Student: The target is 50S ribosomal protein L23 from Katanobacteria: MIQKPIISEKSMRLATEQVYMFEVSIDSNKKTIANDIESLYGVKPSAVRVQKRIGKSKRVLRAKKTRQTKTRKFAYVVVPKGKSIPGFDKVLEVDETENNES

The starting nanobody, numbered sequentially, is: EVQLVESGGGLVQAGGSLRLSCVASGIIISNNNLAWYRQPPGNERDWVATIIDGLTFYADSVKGRFTVSRDNAKNTLYLQMNSLEPEDTATYYCWDSNNKIWGQGTLVTVSS

Folding the sequences together gives this model.
């Protein structure tokens, strides 16, 4: 299941190459993710790649505490050319507005 | 027992506005992935808008005119439709991706 889109400078750059990054539930697979994207965006992916990131121990309060970060799963959703997932390409409009100020 | 009920449809003049509601019962939708679809008369169901994790996404045909919002206290998803055109005439459906359920639909007719 799709949990949230990942919107960052890296993910927006991937979107220019027709690849869209999402966080997904641990129990998701390529088929369920593809179906979710189609039902949520009306776009059928051409490919889905998944990556699981195992939680890591982190130091908190310098040497006295450690915490395990949550294991997370990500999906890289490839969309056919001529189609797109909206919301990943708005950065250029913001920059264009600022440049026109002066 | 689990259902989505759309309401707020009706007849409106071109250039007018409507607010659709989708009330969920038997589930809490505050964290669910939700979408609006529409089916024009004699045509297939088309994607309109989606809300995921508080982020909203829109089809190009409605961008800037339609706004999705959610009221967690009322367990309700909204679609605010402004600057309506005759091409917006359709039955509008709410979709819950987590539970894989559709609402029954509410008819919107935009007259010139």
């Amino acid at each position: 299941m799709i949990q949230k889109p990942i919107i960052s400078e890296k993910s927006m750059r991937l979107a220019t190459e027709q690849v869209y990054m999402f966080e997904v539930s641990i129990d998701s697979n390529k088929k369920t993710i593809a179906n979710d994207i189609e039902s949520l965006y009306g776009v059928k992916p051409s490919a889905v790649r998944v990556q699981k990131r195992i939680g890591k121990s982190k130091r908190v309060l310098r040497a006295k505490k450690t915490r395990q970060t949550k294991t997370r799963k990500f999906a890289y959703v490839v969309v056919p050319k001529g189609k797109s997932i909206p919301g990943f390409d708005k950065v250029l409009e913001v920059d264009e507005t600022e440049n026109n100020e002066s | 027992e689990v259902q989505l009920v759309e309401s707020g449809g009706g007849l409106v003049q071109a250039g007018g506005s409507l607010r659709l509601s989708c009330v969920a019962s038997g589930i809490i939708i505050s964290n669910n992935n939700l979408a609006w679809y529409r089916q024009p008369p004699g045509n297939e169901r088309d994607w309109v808008a989606t809300i995921i994790d508080g982020l909203t996404f829109y089809a190009d045909s409605v961008k800037g005119r339609f706004t999705v919002s959610r009221d967690n206290a009322k367990n309700t998803l909204y679609l605010q439709m402004n600057s309506l055109e005759p091409e917006d005439t359709a039955t509008y459906y709410c979709w819950d991706s987590n539970n894989k359920i559709w609402g029954q639909g509410t008819l919107v007719t935009v007259s010139s």

All structures and outcomes here come from computational predictions, not measurements.

What happens when the binder takes F57->W, Y58->F and N98->L?

Tutor: Predicted affinity is much lower. In the starting design, our first reference, F57 in CDR2 rests against target P5, Y41, P86 and G87. Y58 grazes target P86, and N98 in CDR3 touches target M1. The mutant has no reliable pose, and no single change can be blamed.

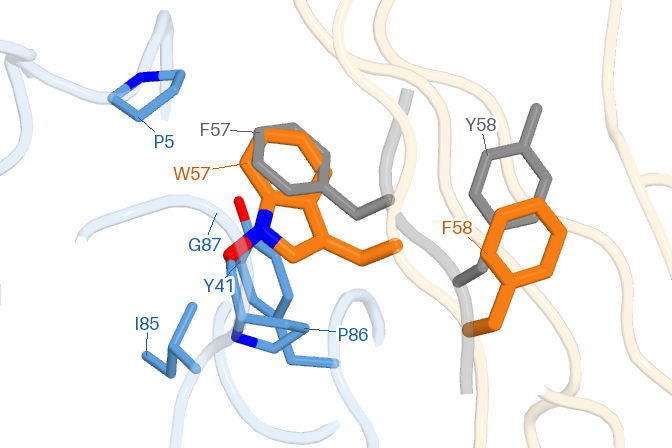
F57->W and Y58->F near target P5, Y41 and P86, with old side chains gray, new ones orange and target residues blue. Each close-up shows one of several predicted models, with close polar atoms joined by dashes; only those that persist from model to model count as bonds in the text.

Student: What about D53->M with F57->L?

Tutor: This mutant is predicted to bind far worse. It removes the CDR2 acid lying against target K4 and the ring at 57. Either loss could matter, but its placement is too uncertain to tell.

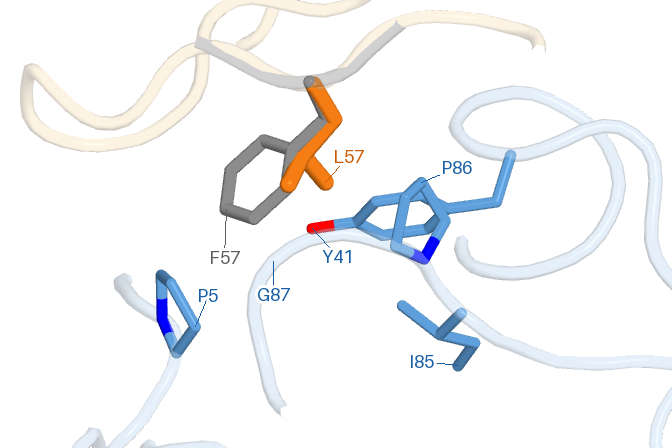
F57->L overlaid on the reference pose, near target P5, Y41 and P86.

Student: And F57->Y alone?

Tutor: The predicted effect is negative, and no convincing pose emerges. Tyrosine adds only a hydroxyl, so the largely nonpolar patch around target P5, Y41 and P86 may lack room or a partner for it.

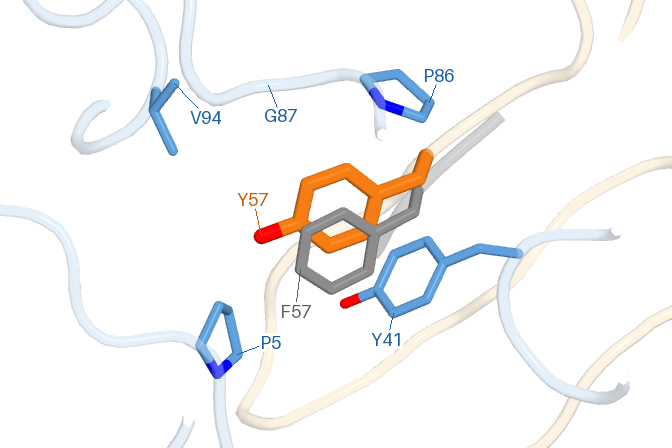
F57->Y beside target P5, Y41, P86 and G87.

Student: How do N33->D and Y58->F fare?

Tutor: The modelled interaction gets much weaker, with no dependable pose. In the reference, N33 in CDR1 hydrogen-bonds to the backbone of target I2 and leans on target L40. Aspartate would put a charge beside that leucine, a possible cost, though Y58 changes too.

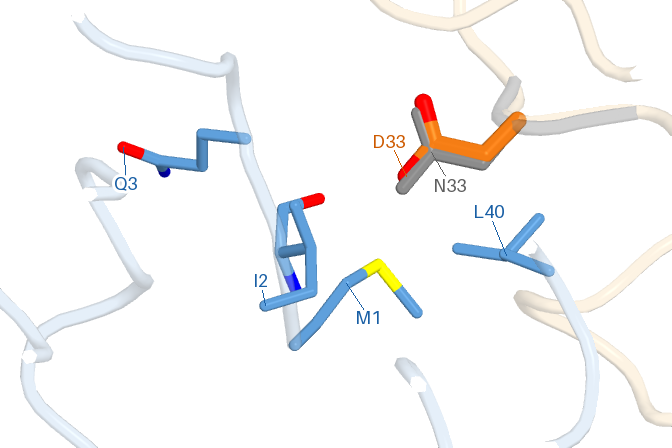
N33->D overlaid on the reference pose, near target I2 and L40.

Student: What about D53->R, L55->F and K100->R?

Tutor: Predicted affinity is higher, making this the new reference. R53 keeps the contact with target K4 and adds a hydrogen bond to the backbone of target Q3. F55 sits on target P5 as leucine did, and aromatic rings often suit proline. Binder I52 loses touch with P5, and R100 in CDR3 gives up lysine's salt bridge to target D36. That bridge seems dispensable, but the credit cannot be divided.

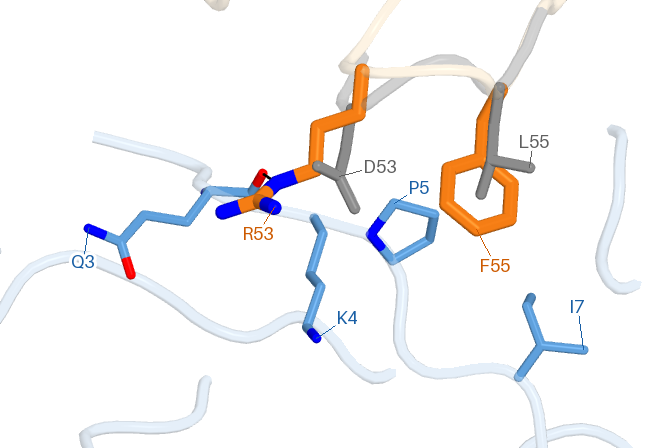
D53->R and L55->F beside target Q3, K4 and P5.

Student: What does G54->D do?

Tutor: It is predicted to be helpful and is carried forward. Neither residue at this CDR2 position makes a lasting target contact. Elsewhere, the binder's framework Y37 gains a hydrogen bond to the backbone of target G42, while R53 loses its bond to target Q3. The effect may be indirect, perhaps through loop shape.

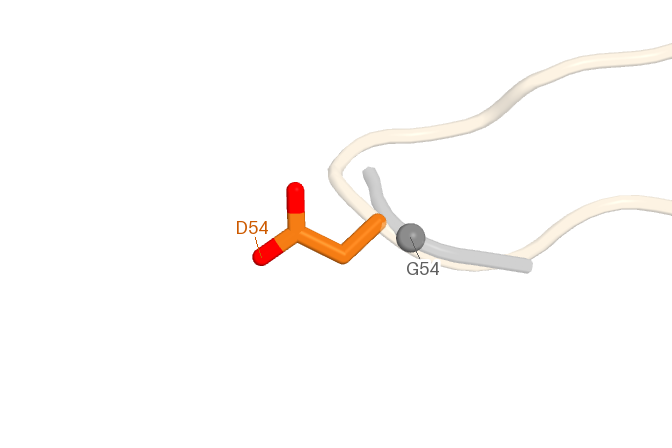
G54->D, with no target residue close enough to be drawn.

Student: And T50->N with F55->Y?

Tutor: Together they are predicted to be very harmful, leaving the pose unresolved. The reference's T50 in CDR2 both touches target L40 and hydrogen-bonds to its backbone, while F55 lies against target K4 and P5. Both replacements are more polar, which may disturb that packing.

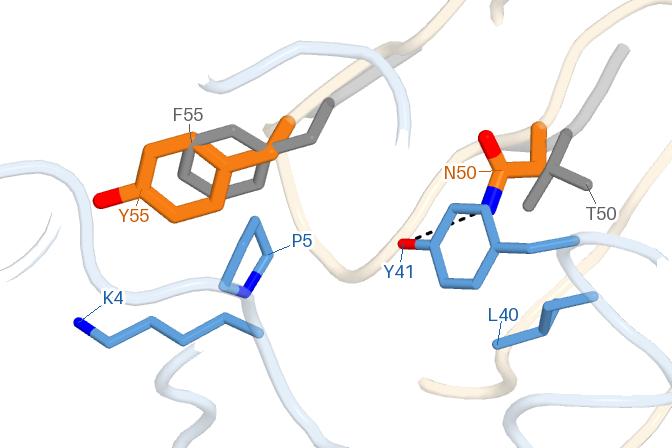
T50->N and F55->Y near target K4, P5, L40 and Y41.

Student: What about Y58->F by itself?

Tutor: Predicted affinity is essentially unchanged, so the reference keeps Y58. Either ring only brushes target P86, and the hydroxyl appears unimportant. This suggests the accompanying changes caused the losses in earlier mutants carrying F58, although the reference has since changed.

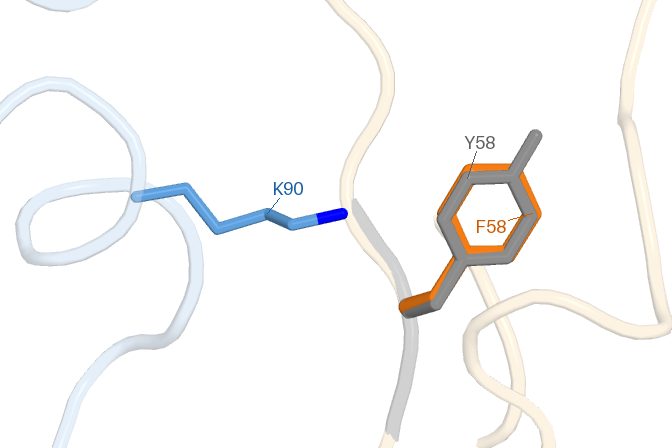
Y58->F with target K90.

Student: How about F57->V and S97->D?

Tutor: The modelled interaction gets stronger, and both enter the reference. V57 keeps target Y41 and P86 but lets go of P5 and G87. Binder I52 now reaches target Y41, and framework W47 touches target G42, while binder Y37 loses its bond there. In CDR3, D97 retains serine's hydrogen bond to target S39 and contact with L40, and also meets target D36 despite their like charges. Closer packing may outweigh that repulsion, but neither change is isolated.

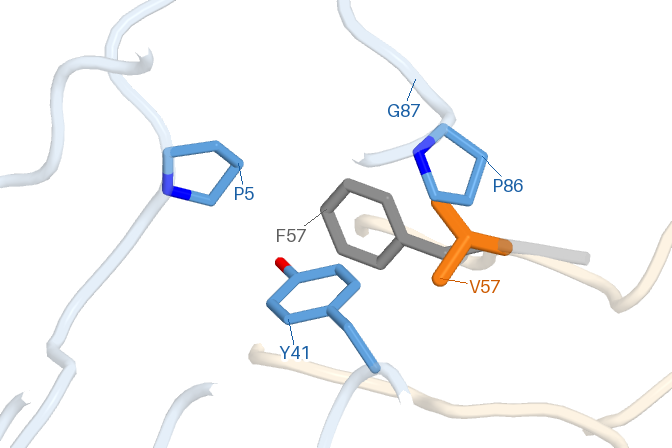
F57->V beside target P5, Y41, P86 and G87.

Student: Then what does V57->W do?

Tutor: The predicted effect is strongly negative. Tryptophan keeps target Y41 and P86, reaches P5 and hydrogen-bonds to the P86 backbone, yet binder I52 loses its contact with Y41. The bulky ring may disrupt neighboring packing, so added contacts need not mean a better fit.

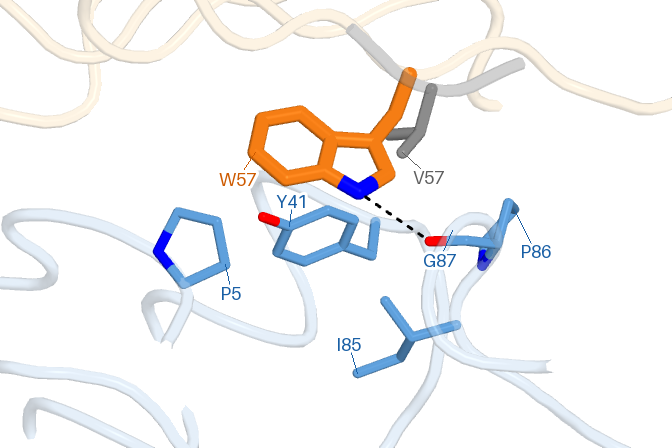
V57->W beside target P5, Y41 and P86.

Student: What about I52->W, T56->E and N98->E?

Tutor: Predicted affinity is far lower, and the binder cannot be placed with confidence. In the reference, I52 meets target Y41, T56 in CDR2 skims target K90, and N98 touches target M1. Tryptophan might crowd the Y41 site, but the two new acids could also contribute.

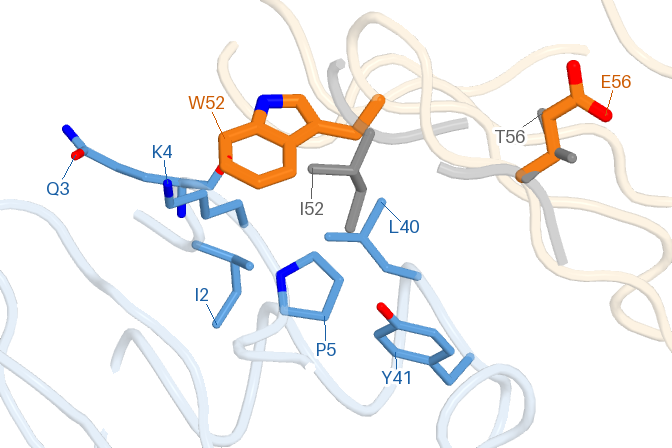
I52->W and T56->E overlaid on the reference pose, near target P5, L40 and Y41.

Student: And I52->L with D97->G?

Tutor: The pair is predicted to bind much worse. L52 still touches target Y41, but G97 loses the hydrogen bond to target S39 and the contact with D36, and scarcely reaches L40. That points toward the missing side chain at 97, without clearing leucine's different shape.

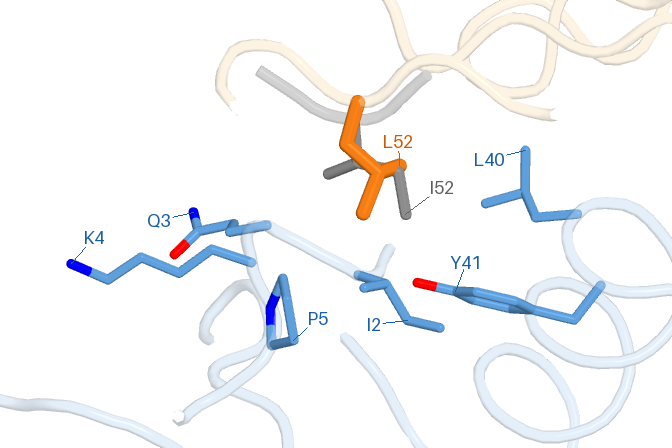
I52->L near target P5, L40 and Y41.

Student: What if those positions take I52->S and D97->Y?

Tutor: The modelled interaction becomes far weaker, with no trustworthy pose. Serine offers target Y41 less nonpolar surface than isoleucine, and tyrosine may be too large for aspartate's place beside target S39 and L40. Either could be responsible.

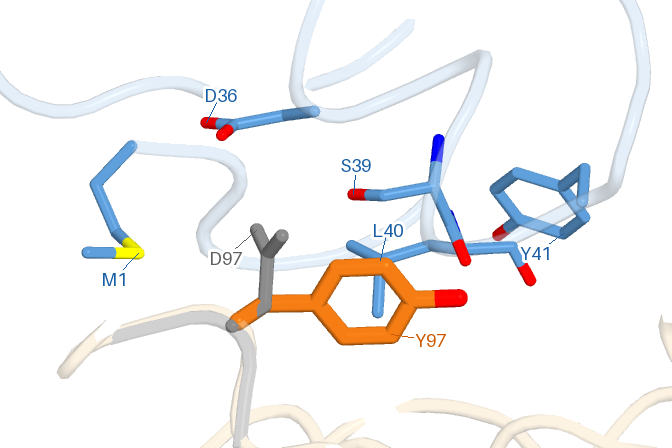
D97->Y overlaid on the reference pose, near target D36, S39 and L40.

Student: How do N33->M, Y58->H and D97->L fare?

Tutor: The combination is predicted to be very harmful. Binder 58 is peripheral, but the nonpolar side chains at 33 and 97 cannot reproduce hydrogen bonds to target I2 and S39. That is a plausible cause, though the uncertain pose leaves it open.

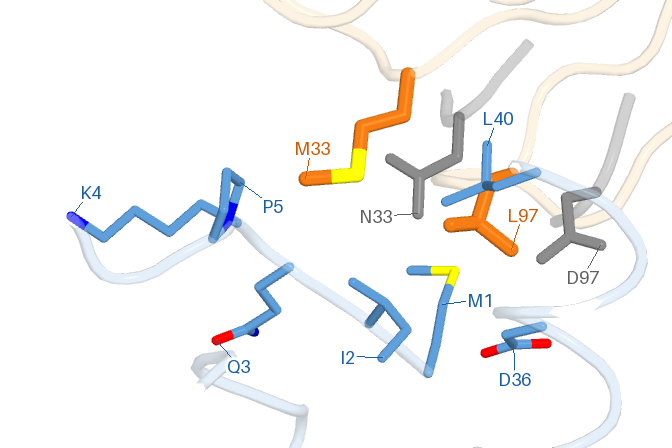
N33->M and D97->L near target I2, D36 and L40.

Student: What about R53->E with F55->L?

Tutor: Predicted binding is much worse, and the pose is unclear. Replacing the arginine beside target K4 with an acid looks attractive on charge alone, while leucine removes the ring on target P5. The starting design also had an acid and leucine here, so R53 and F55 seem preferred as a pair.

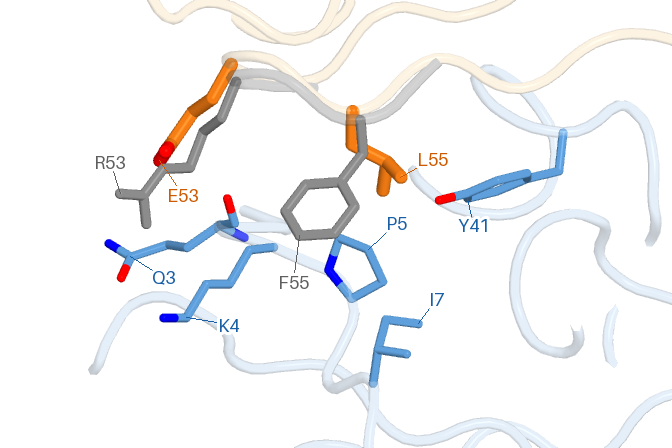
R53->E and F55->L overlaid on the reference pose, near target K4 and P5.

Student: And N33->F?

Tutor: Predicted affinity is sharply lower, with no settled pose. Phenylalanine is bulkier and lacks the amide that suits a hydrogen bond to the backbone of target I2. Together with the aspartate and methionine mutants, this suggests a need for a small, neutral, polar side chain.

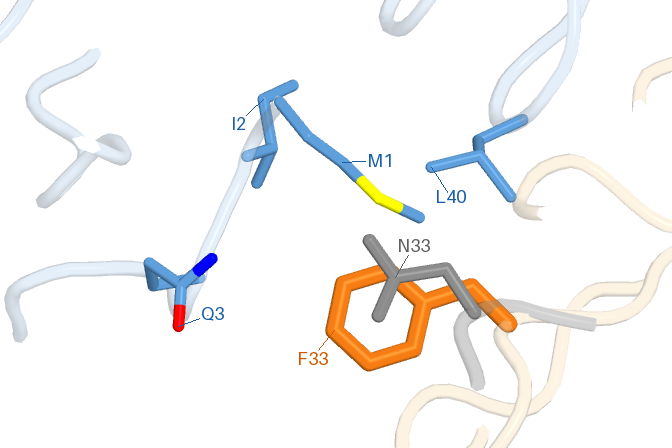
N33->F near target M1, I2 and L40.

Student: Which design is best overall, and what does this target want?

Tutor: The best carries D53->R, G54->D, L55->F, F57->V, S97->D and K100->R. It is predicted to bind far better than the start, with a confidently modelled interface: EVQLVESGGGLVQAGGSLRLSCVASGIIISNNNLAWYRQPPGNERDWVATIIRDFTVYADSVKGRFTVSRDNAKNTLYLQMNSLEPEDTATYYCWDDNNRIWGQGTLVTVSS

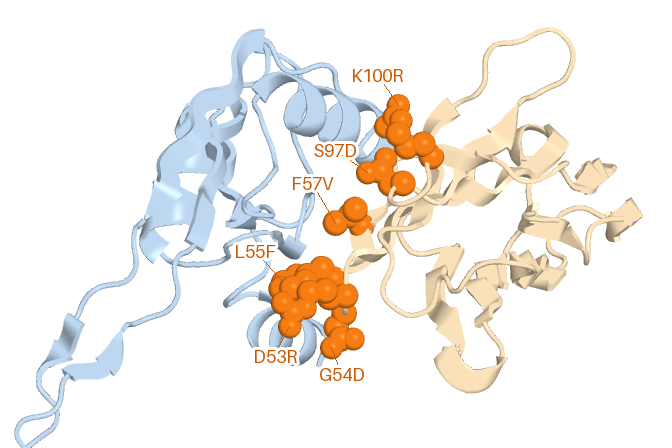
The final complex, with the target pale blue, the binder pale orange and side chains that differ from the start as orange spheres.

The predictions favor a binder that grips target E38 through Y41 with hydrogen bonds and close packing. Binder Y37 bonds to the E38 and S39 backbone, W47 and T50 bond to the L40 backbone, and W95 rests on S39. Of these, only T50 is varied, and never alone.

Around that core, they favor small polar side chains, N33 for target I2 and D97 for target S39, and compact nonpolar ones, I52 and V57, against target Y41. Long R53 and aromatic F55 cover target K4 and P5, and D54 appears to help indirectly. Most of these preferences rest on combined changes.

The clearest things to avoid are phenylalanine at binder 33 and tyrosine or tryptophan at 57. Charge matching alone is a poor guide, since the favored design places like charges beside both target K4 and D36.